A histidine, set on a helix beside several leucines and a phenylalanine, marked the site studied here on a DUF1841 family protein from Betaproteobacteria. The binder was a nanobody (VHH). All structures and binding outcomes came from a structure prediction model, and none was measured in an assay.

Target sequence: MKEYNPESAPEPESWLELDEQERLLLVERYHRLERIKLPNLTMHALFHTIVENQIASNLEPVVGAVERLMKEGLSRHDAVHAVGSVVAEHLFELLKNKPDDDAATTQARYNAAVERLNATSWRGGQR

Starting nanobody: DVQLQASGGGSVQAGGSLRLSCVASQNILSTAFLGWYRQVPGSQRERVALIYGRNIEYAGSVEGRFTISRDNAKNSIYLQMNNLKPEDSAVYYCRAVNSLSYWGQGTQVTVSS

Here is the predicted structure of the unmutated complex.
Amino acid sequence: MKEYNPESAPEPESWLELDEQERLLLVERYHRLERIKLPNLTMHALFHTIVENQIASNLEPVVGAVERLMKEGLSRHDAVHAVGSVVAEHLFELLKNKPDDDAATTQARYNAAVERLNATSWRGGQR
Amino acid sequence: DVQLQASGGGSVQAGGSLRLSCVASQNILSTAFLGWYRQVPGSQRERVALIYGRNIEYAGSVEGRFTISRDNAKNSIYLQMNNLKPEDSAVYYCRAVNSLSYWGQGTQVTVSS
């Protein structure tokens, strides 16, 4: 895979065959070339890449959320960013709090947050 | 599913060094938040070191003595522990966090006076 465009889902097998550092660089390059100004491009690309990894791995709540958000009027790129905001909050909460629940409880909390996303709240900046 | 296997614990005298290793079963380490935690009996696990993207963070009690590192080619993370003190004695756990939280099994570190 030579290029990445968030408006076109990467082919899952091709995406997952890339080294993860290579995936990060593709996502960073896209945001840099599109002149998208970000306070922390590296962290933004990290969360964005995690979402694309989840989609390529067929994580059902994420795949469903991206499809739903696009039907509600978001571009695919914006839908990926909406899920990326959930990833960011989830990871920072896990890092802030004492080591917690088993994997199933952690997954259920993440899935519920992803399932609560909607395009109207995302556009409004409301959580 | 992702499995983490921690190793490298042991017994050492104060002032000594140990290197812990943690090997992941899958290549996810470059995009995960990766950490080492430790636990003494009767206490909660405490975070010792964290690496994510290009950022590294340490607990104040180990800063300057411990170094976390990552080798993506070997799907491994490491904790180099220098100038060990008796209060560093604990079971050490590695952790990887992406959308899920994965823990390695613990490896015992014992530092004697």
């Amino acid at each position: 895979m030579k290029e990445y465009n968030p408006e076109s889902a990467p082919e899952p097998e091709s995406w997952l065959e890339l080294d993860e550092q290579e995936r990060l660089l593709l996502v960073e390059r896209y945001h840099r070339l599109e002149r998208i100004k970000l306070p922390n491009l590296t962290m933004h690309a990290l969360f964005h890449t995690i979402v694309e990894n989840q989609i390529a791995s067929n994580l059902e709540p994420v795949v469903g959320a991206v499809e739903r958000l696009m039907k509600e009027g978001l571009s695919r790129h914006d839908a990926v960013h909406a899920v990326g905001s959930v990833v960011a909050e989830h990871l920072f909460e896990l890092l802030k709090n004492k080591p917690d629940d088993d994997a199933a409880t952690t997954q259920a909390r993440y899935n519920a947050a992803v399932e609560r996303l909607n395009a109207t709240s995302w556009r409004g900046g409301q959580r | 599913d992702v499995q983490l296997q921690a190793s490298g614990g042991g017994s050492v005298q104060a002032g000594g060094s140990l290197r812990l290793s943690c090997v992941a079963s899958q290549n996810i380490l470059s995009t995960a938040f990766l950490g080492w935690y430790r636990q003494v009996p009767g206490s909660q696990r405490e975070r010792v070191a964290l690496i994510y993207g290009r950022n590294i963070e340490y607990a104040g009690s180990v800063e300057g003595r411990f170094t976390i590192s990552r080798d993506n080619a070997k799907n491994s993370i490491y904790l180099q522990m220098n100038n060990l003190k008796p209060e560093d004695s604990a079971v050490y756990y590695c952790r990887a966090v992406n959308s899920l939280s994965y823990w390695g099994q613990g490896t015992q570190v014992t530092v004697s006076s």

Residues were numbered sequentially along each chain, not by an antibody scheme. The starting nanobody, which the model could not place on the target with confidence, served as the first working design.

## Mutant 1

Histidine in place of Ser99, in CDR3, was predicted to improve binding greatly. The nanobody now had a defined position, with His99 hydrogen-bonded to the target's Gln54 and Gln107, resting against its Tyr110, and bonded through the backbone to its His90. A larger polar side chain probably reached partners too distant for serine. This became the working design.

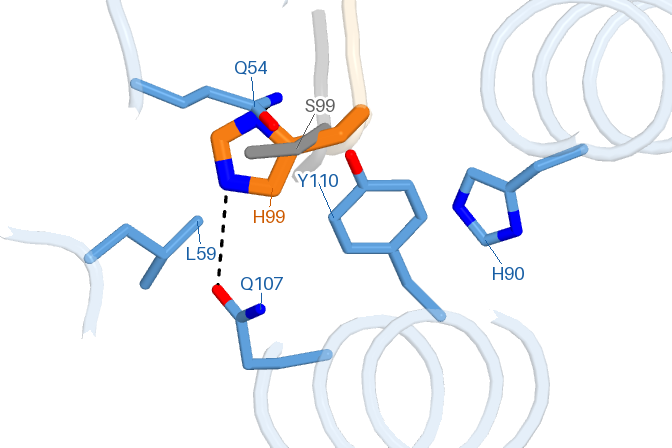
Histidine (orange) in place of Ser99 (gray), with target residues including Gln54, His90, Gln107 and Tyr110 in blue. Throughout, dashed lines are the polar contacts of just the one model drawn; the text goes by what most predictions agree on, which may be fewer bonds.

## Mutant 2

Aspartate in place of Arg54 in CDR2, with phenylalanine in place of His99, ranked worse and was dropped. Asp54 kept a hydrogen bond to target Thr42 but lost the salt bridge to target Glu28. Phe99 lay against the target's Leu59, Gln107 and Tyr110, but its ring could not hydrogen-bond to the glutamines. Either loss could have been responsible.

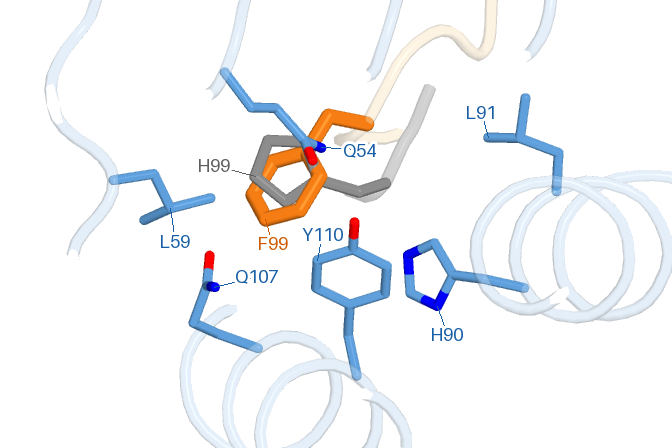
Phenylalanine in place of His99, with target Gln54, Leu59, Gln107 and Tyr110.

## Mutant 3

With glycine in place of Ser30 in CDR1 and serine in place of His99, the nanobody was predicted to bind more weakly. Ser30 had touched target Glu20 and bonded to the backbone of target Gln21, whereas glycine only grazed them. Ser99 retained just the backbone bond to target His90. The first mutant suggested that losing histidine mattered, and neither mutation was kept.

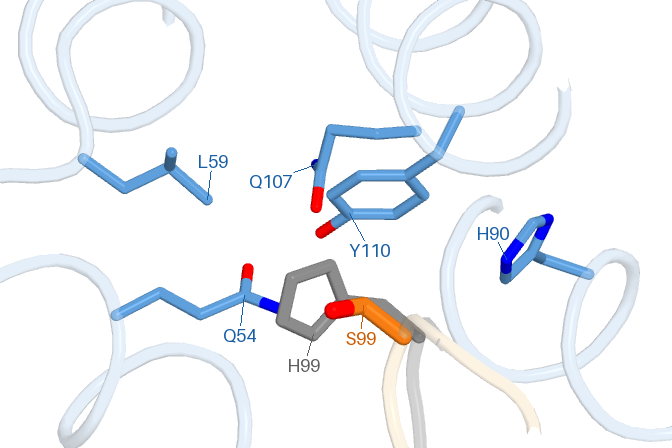
Serine in place of His99, with target Gln54, His90, Gln107 and Tyr110.

## Mutant 4

Tyrosine in place of Arg54 was predicted to be harmless, though no improvement. The ring leaned on target Thr42, replacing arginine's hydrogen bond there and giving up its salt bridge to target Glu28. That charge pair therefore seemed dispensable. The working design kept arginine.

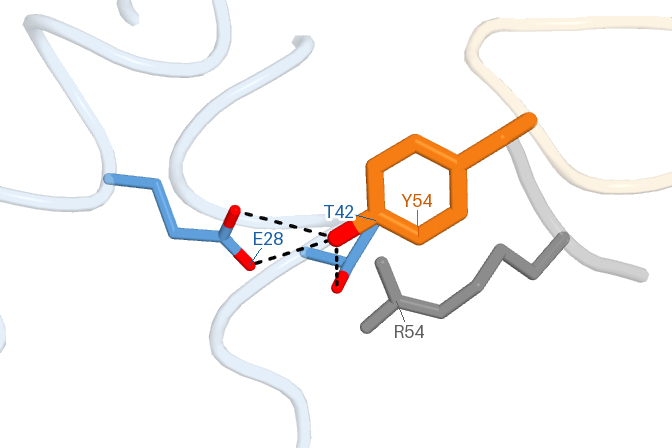
Tyrosine in place of Arg54, with target Glu28 and Thr42.

## Mutant 5

Isoleucine in place of both Val97 and Leu100 in CDR3 was predicted to impair binding. Ile97 added target Leu91 to valine's contacts with Leu94 and Leu95, and Ile100 still met target Thr106 and Gln107. However, the binder's Arg95, Ser101 and Trp103 all lost their polar links to target Asp100. The altered side-chain shapes may have nudged the loop away from that aspartate. The pair was set aside.

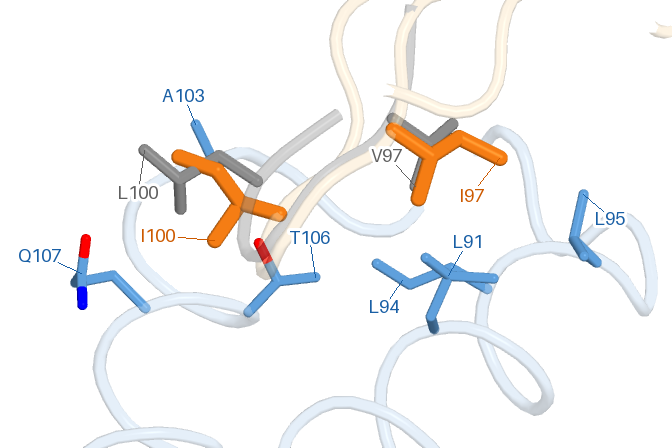
Isoleucines in place of Val97 and Leu100, with target Leu91, Leu94, Leu95, Thr106 and Gln107.

## Mutant 6

Arginine in place of Thr31 in CDR1 and alanine in place of Ser101 in CDR3 ranked far worse and were discarded. The model could no longer settle on a placement. Thr31 had hydrogen-bonded to target Glu20 while fitting against target Leu46 and Thr49, and Ser101 had bonded to target Asp100. Arginine may have been too long, and alanine lacked the hydroxyl, but their effects could not be separated.

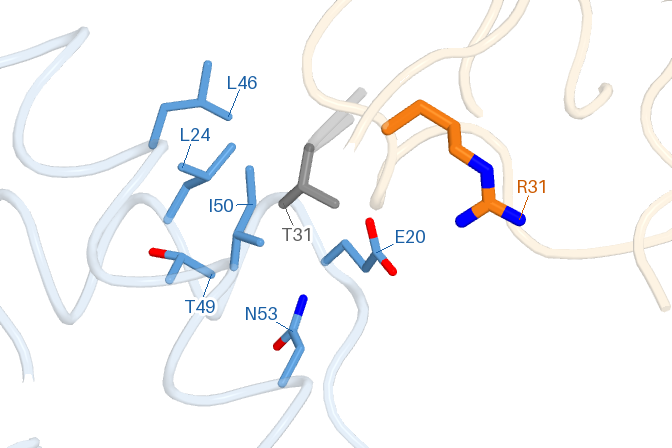
Arginine in place of Thr31, overlaid on the earlier pose, with target Glu20, Leu46 and Thr49.

## Mutant 7

A mutant with asparagine in place of Ser30 and leucine in place of Phe33, both in CDR1, was predicted to bind far worse. No reliable complex emerged. In the working design, which stayed unchanged, Ser30 lay by target Glu20 and Gln21, and Phe33 nestled among the target's Met43, Leu46, Phe47, Leu91, Phe92 and Leu95. Leucine plausibly underfilled this hydrophobic pocket, although asparagine may have contributed.

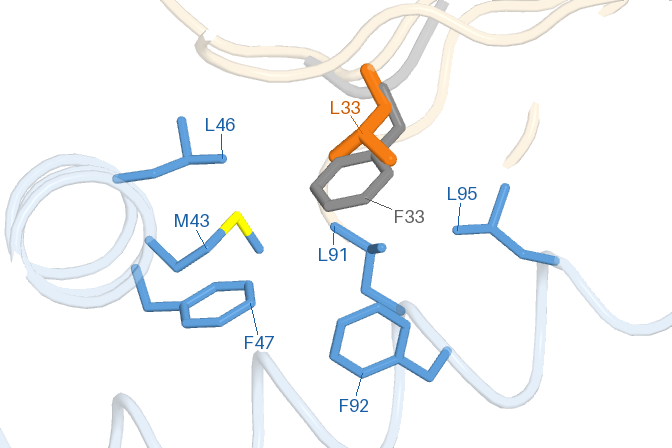
Leucine in place of Phe33, overlaid on the earlier pose, with target Met43, Leu46, Phe47, Leu91, Phe92 and Leu95.

## Mutant 8

Tyrosine in place of Ser30 together with isoleucine in place of Thr31 was predicted to be very harmful. Tyr30 reached the target's Leu16 and Arg23 instead of its Glu20 and Gln21. Ile31 held no stable contact, forfeiting threonine's hydrogen bonds to target Glu20, and the salt bridge from binder Arg95 to target Asp100 also vanished. The new contacts apparently could not make up for these losses, and neither mutation was retained.

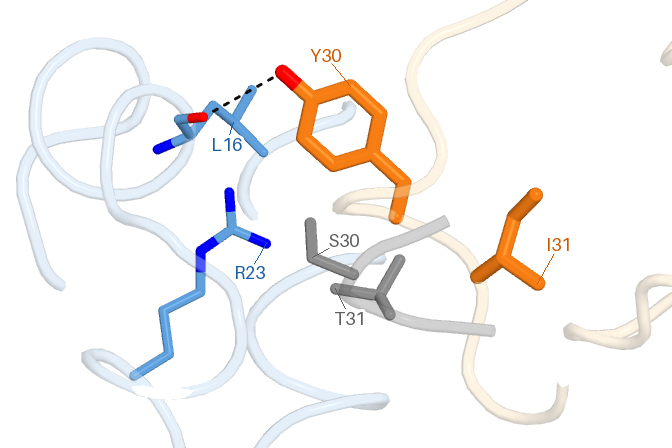
Tyrosine and isoleucine in place of Ser30 and Thr31, with target Leu16 and Arg23 and the old binder overlaid on the new pose.

## Mutant 9

Phenylalanine in place of Ser101 ranked far worse, so serine stayed. Its hydrogen bond to target Asp100 gave way to contacts with the target's His90, Leu94, Thr106, Gln107 and Tyr110. The nanobody shifted, and its Arg95 lost hold of target Leu94 and Asp100. Making room for the ring seemed to cost more than the added packing returned.

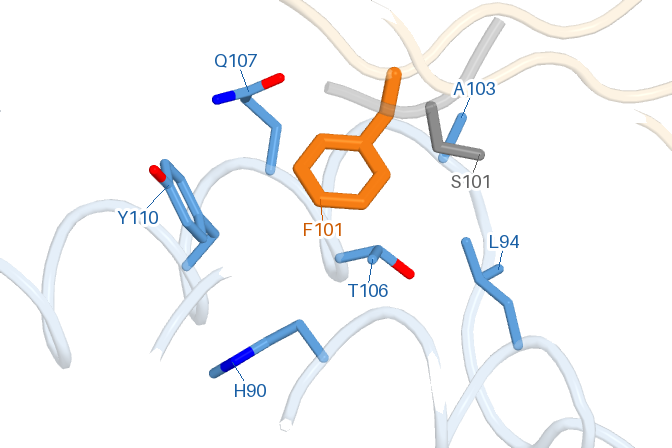
Phenylalanine in place of Ser101, with target His90, Leu94, Gln107 and Tyr110 and the old binder overlaid on the new pose.

## Mutant 10

Glycine in place of both Ser30 and Arg54 left predicted binding about the same. Gly30 only brushed the target's Glu20, Gln21 and Leu24, while Gly54 gave up arginine's bonds to target Glu28 and Thr42. Neither side chain appeared essential, which pointed to position 99 as the likelier problem in mutants 2 and 3. The glycines were not adopted.

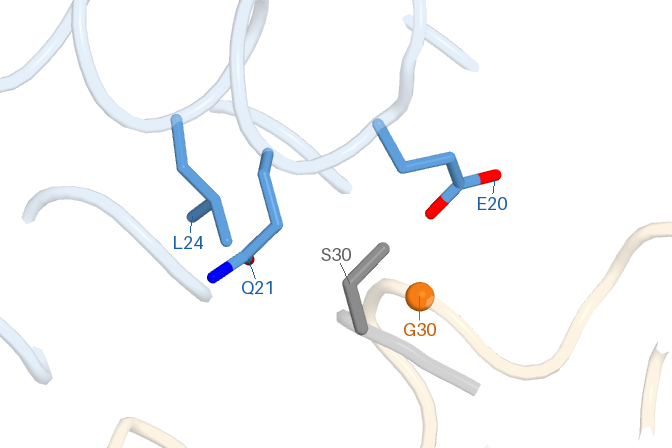
Glycine in place of Ser30, with target Glu20, Gln21 and Leu24.

## Mutant 11

With tyrosine in place of Gly53 in CDR2 and isoleucine in place of Val97, the nanobody was predicted to bind more tightly. Glycine had scarcely reached target Thr42, but tyrosine covered the target's Leu24, Thr42 and Leu46 and hydrogen-bonded to its Glu28. Ile97 touched the same target leucines as valine, and His99 lost its bond to target Gln54. Filling the space beside CDR2 was the likelier source of the gain, though it was not tested alone. Both mutations entered the working design.

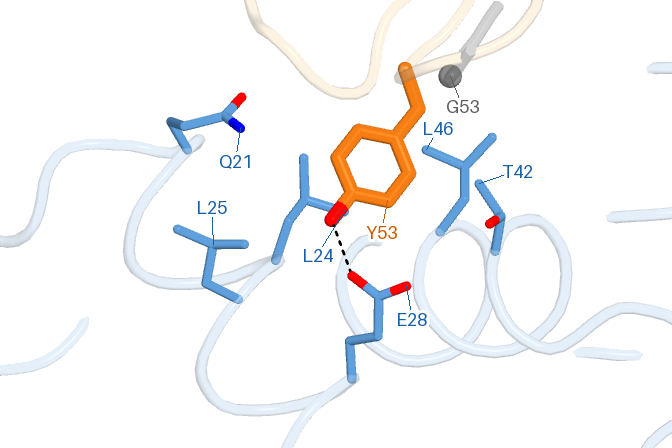
Tyrosine in place of Gly53, with target Leu24, Glu28, Thr42 and Leu46.

## Mutant 12

Lysine in place of Leu50 in CDR2, with threonine in place of Arg95 in CDR3, was predicted to impair binding severely. The nanobody's position became uncertain. Leu50 had rested on target Leu95, an unfavorable neighbor for a charge. Arg95 had bonded to the backbone of target Leu94 and paired with target Asp100, a span that short, neutral threonine was unlikely to cover. Either mutation could have done the damage, and both were dropped.

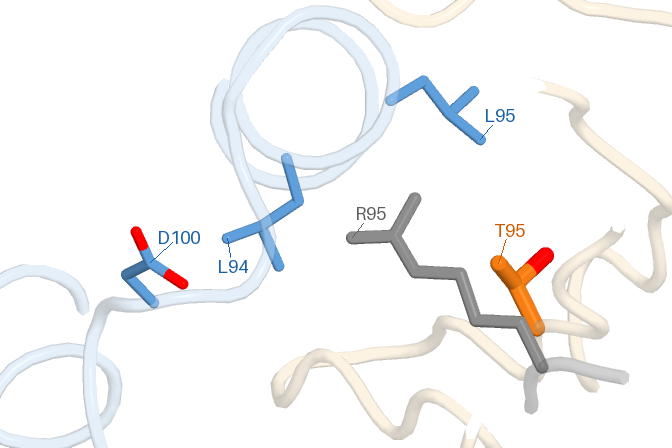
Threonine in place of Arg95, with target Leu94, Leu95 and Asp100.

## Mutant 13

Alanine in place of Asn98 and glutamine in place of His99, neighbors in CDR3, ranked better and were carried forward. Position 98 made only glancing contact before and after. Gln99 regained the hydrogen bond to target Gln54, kept the backbone bond to target His90, and lay along target Gln107 and Tyr110, though histidine's bond to Gln107 was gone. The flexible amide may have fitted this polar spot better, but a contribution from alanine could not be excluded.

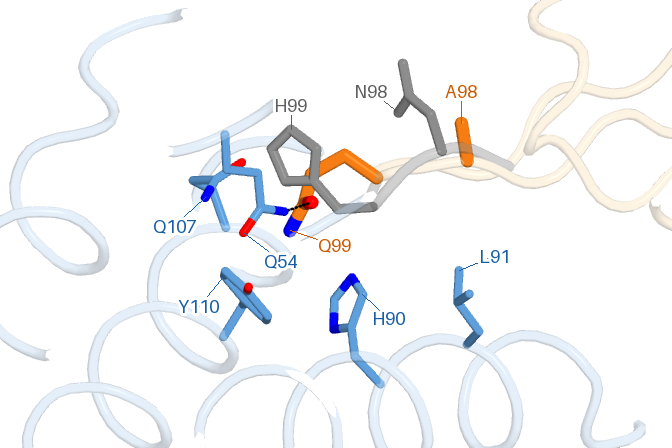
Alanine and glutamine in place of Asn98 and His99, with target Gln54, His90, Gln107 and Tyr110.

## Mutant 14

Arginine in place of Leu29 in CDR1, plus phenylalanine in place of Tyr52 in CDR2, ranked about level with the working design and was not taken up. Arg29 added a salt bridge to the existing contact with target Glu20 but came near the positive target Arg23, so the effects may have cancelled. Phe52 stayed on target Met43 and also met Leu46, suggesting little need for the tyrosine hydroxyl.

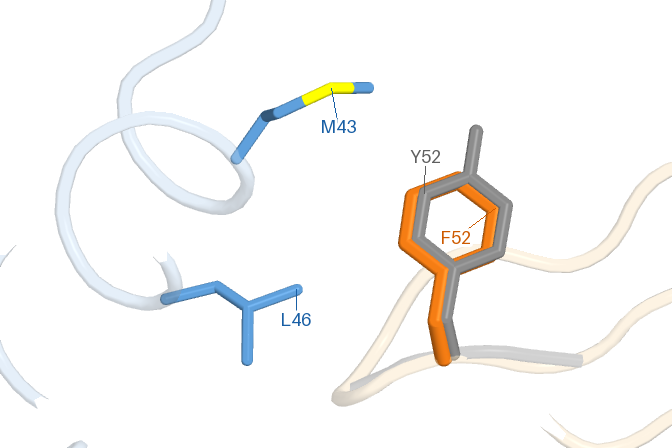
Phenylalanine in place of Tyr52, with target Met43 and Leu46.

## Mutant 15

Serine in place of Tyr53 and isoleucine in place of Asn55, both in CDR2, were together predicted to be very harmful. Serine lost the ring's contacts with target Leu24 and Glu28 and hardly reached Thr42. Ile55 exchanged a hydrogen bond to target Thr42 for contact with target Met43. The result fitted a need for bulk at position 53 without isolating it, and the working design stood.

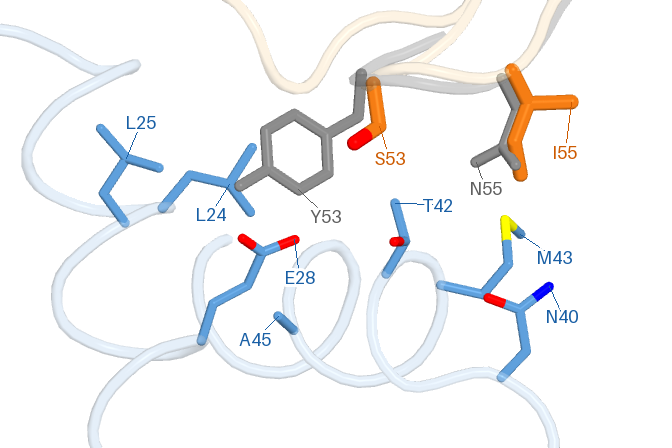
Serine and isoleucine in place of Tyr53 and Asn55, with target Leu24, Glu28, Thr42 and Met43.

## Mutant 16

Glycine in place of Tyr53 and serine in place of Gln99, both starting residues, gave a mutant predicted to bind far more weakly. Gly53 merely skimmed target Leu46, and Ser99 kept only the backbone bond to target His90. The binder's Arg95 and Ser101 also let go of target Asp100. Both replacements were probably too small for their surroundings, and neither was kept.

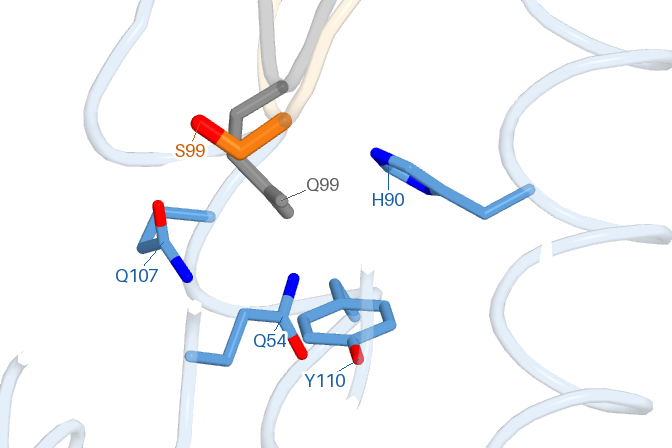
Serine in place of Gln99, with target Gln54, His90, Gln107 and Tyr110.

## Mutant 17

Alanine in place of Gln99 ranked far worse and was rejected. The backbone bond to target His90 survived, but the contacts with target Gln54, Gln107 and Tyr110 disappeared, as did the links from binder Arg95, Ser101 and Trp103 to target Asp100. This lone mutation suggested that the side chain at 99 also helped seat the rest of CDR3.

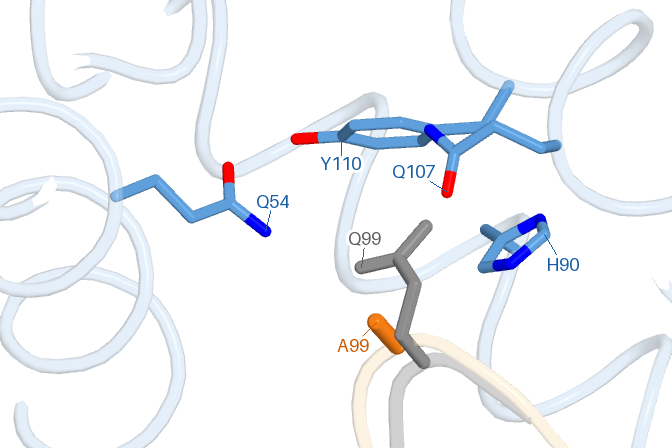
Alanine in place of Gln99, with target Gln54, His90, Gln107 and Tyr110.

## The resulting design

The best design overall was mutant 13, which carried Tyr53, Ile97, Ala98 and Gln99. It ranked far better than the start, and its interface was predicted with confidence.

Final sequence: DVQLQASGGGSVQAGGSLRLSCVASQNILSTAFLGWYRQVPGSQRERVALIYYRNIEYAGSVEGRFTISRDNAKNSIYLQMNNLKPEDSAVYYCRAIAQLSYWGQGTQVTVSS

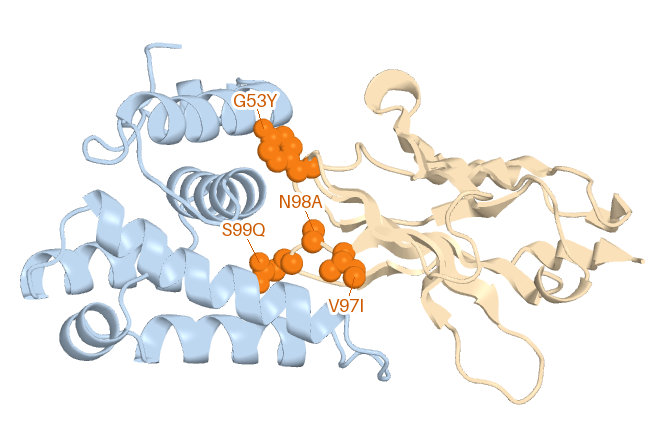
The whole final complex, with the target pale blue, the binder pale orange and side chains that differ from the start as orange spheres.

## What the predictions favored

The clearest preference was at binder position 99, for a polar side chain long enough to reach the target's Gln54, Gln107 and Tyr110. Glutamine or histidine served, while serine and alanine fared poorly, as did the mutant containing phenylalanine. Nearby, the predictions favored a positive Arg95 and a small polar Ser101, which joined Trp103 around target Asp100. Several poorer mutants lost bonds to that aspartate.

Evidence elsewhere came mostly from paired mutations. It favored an aromatic Phe33 in the target's hydrophobic pocket, a compact, hydrogen-bonding Thr31 at target Glu20, a bulky Tyr53 across target Leu24, Glu28 and Thr42, and nonpolar residues at 50 and 97 against target Leu95. Binder positions 29, 52 and 54 appeared more tolerant, and 30 accepted glycine. The predictions argued against shrinking residues 33, 53 or 99, enlarging 31 or 101, or gaining extra packing at the expense of the bonds to target Asp100.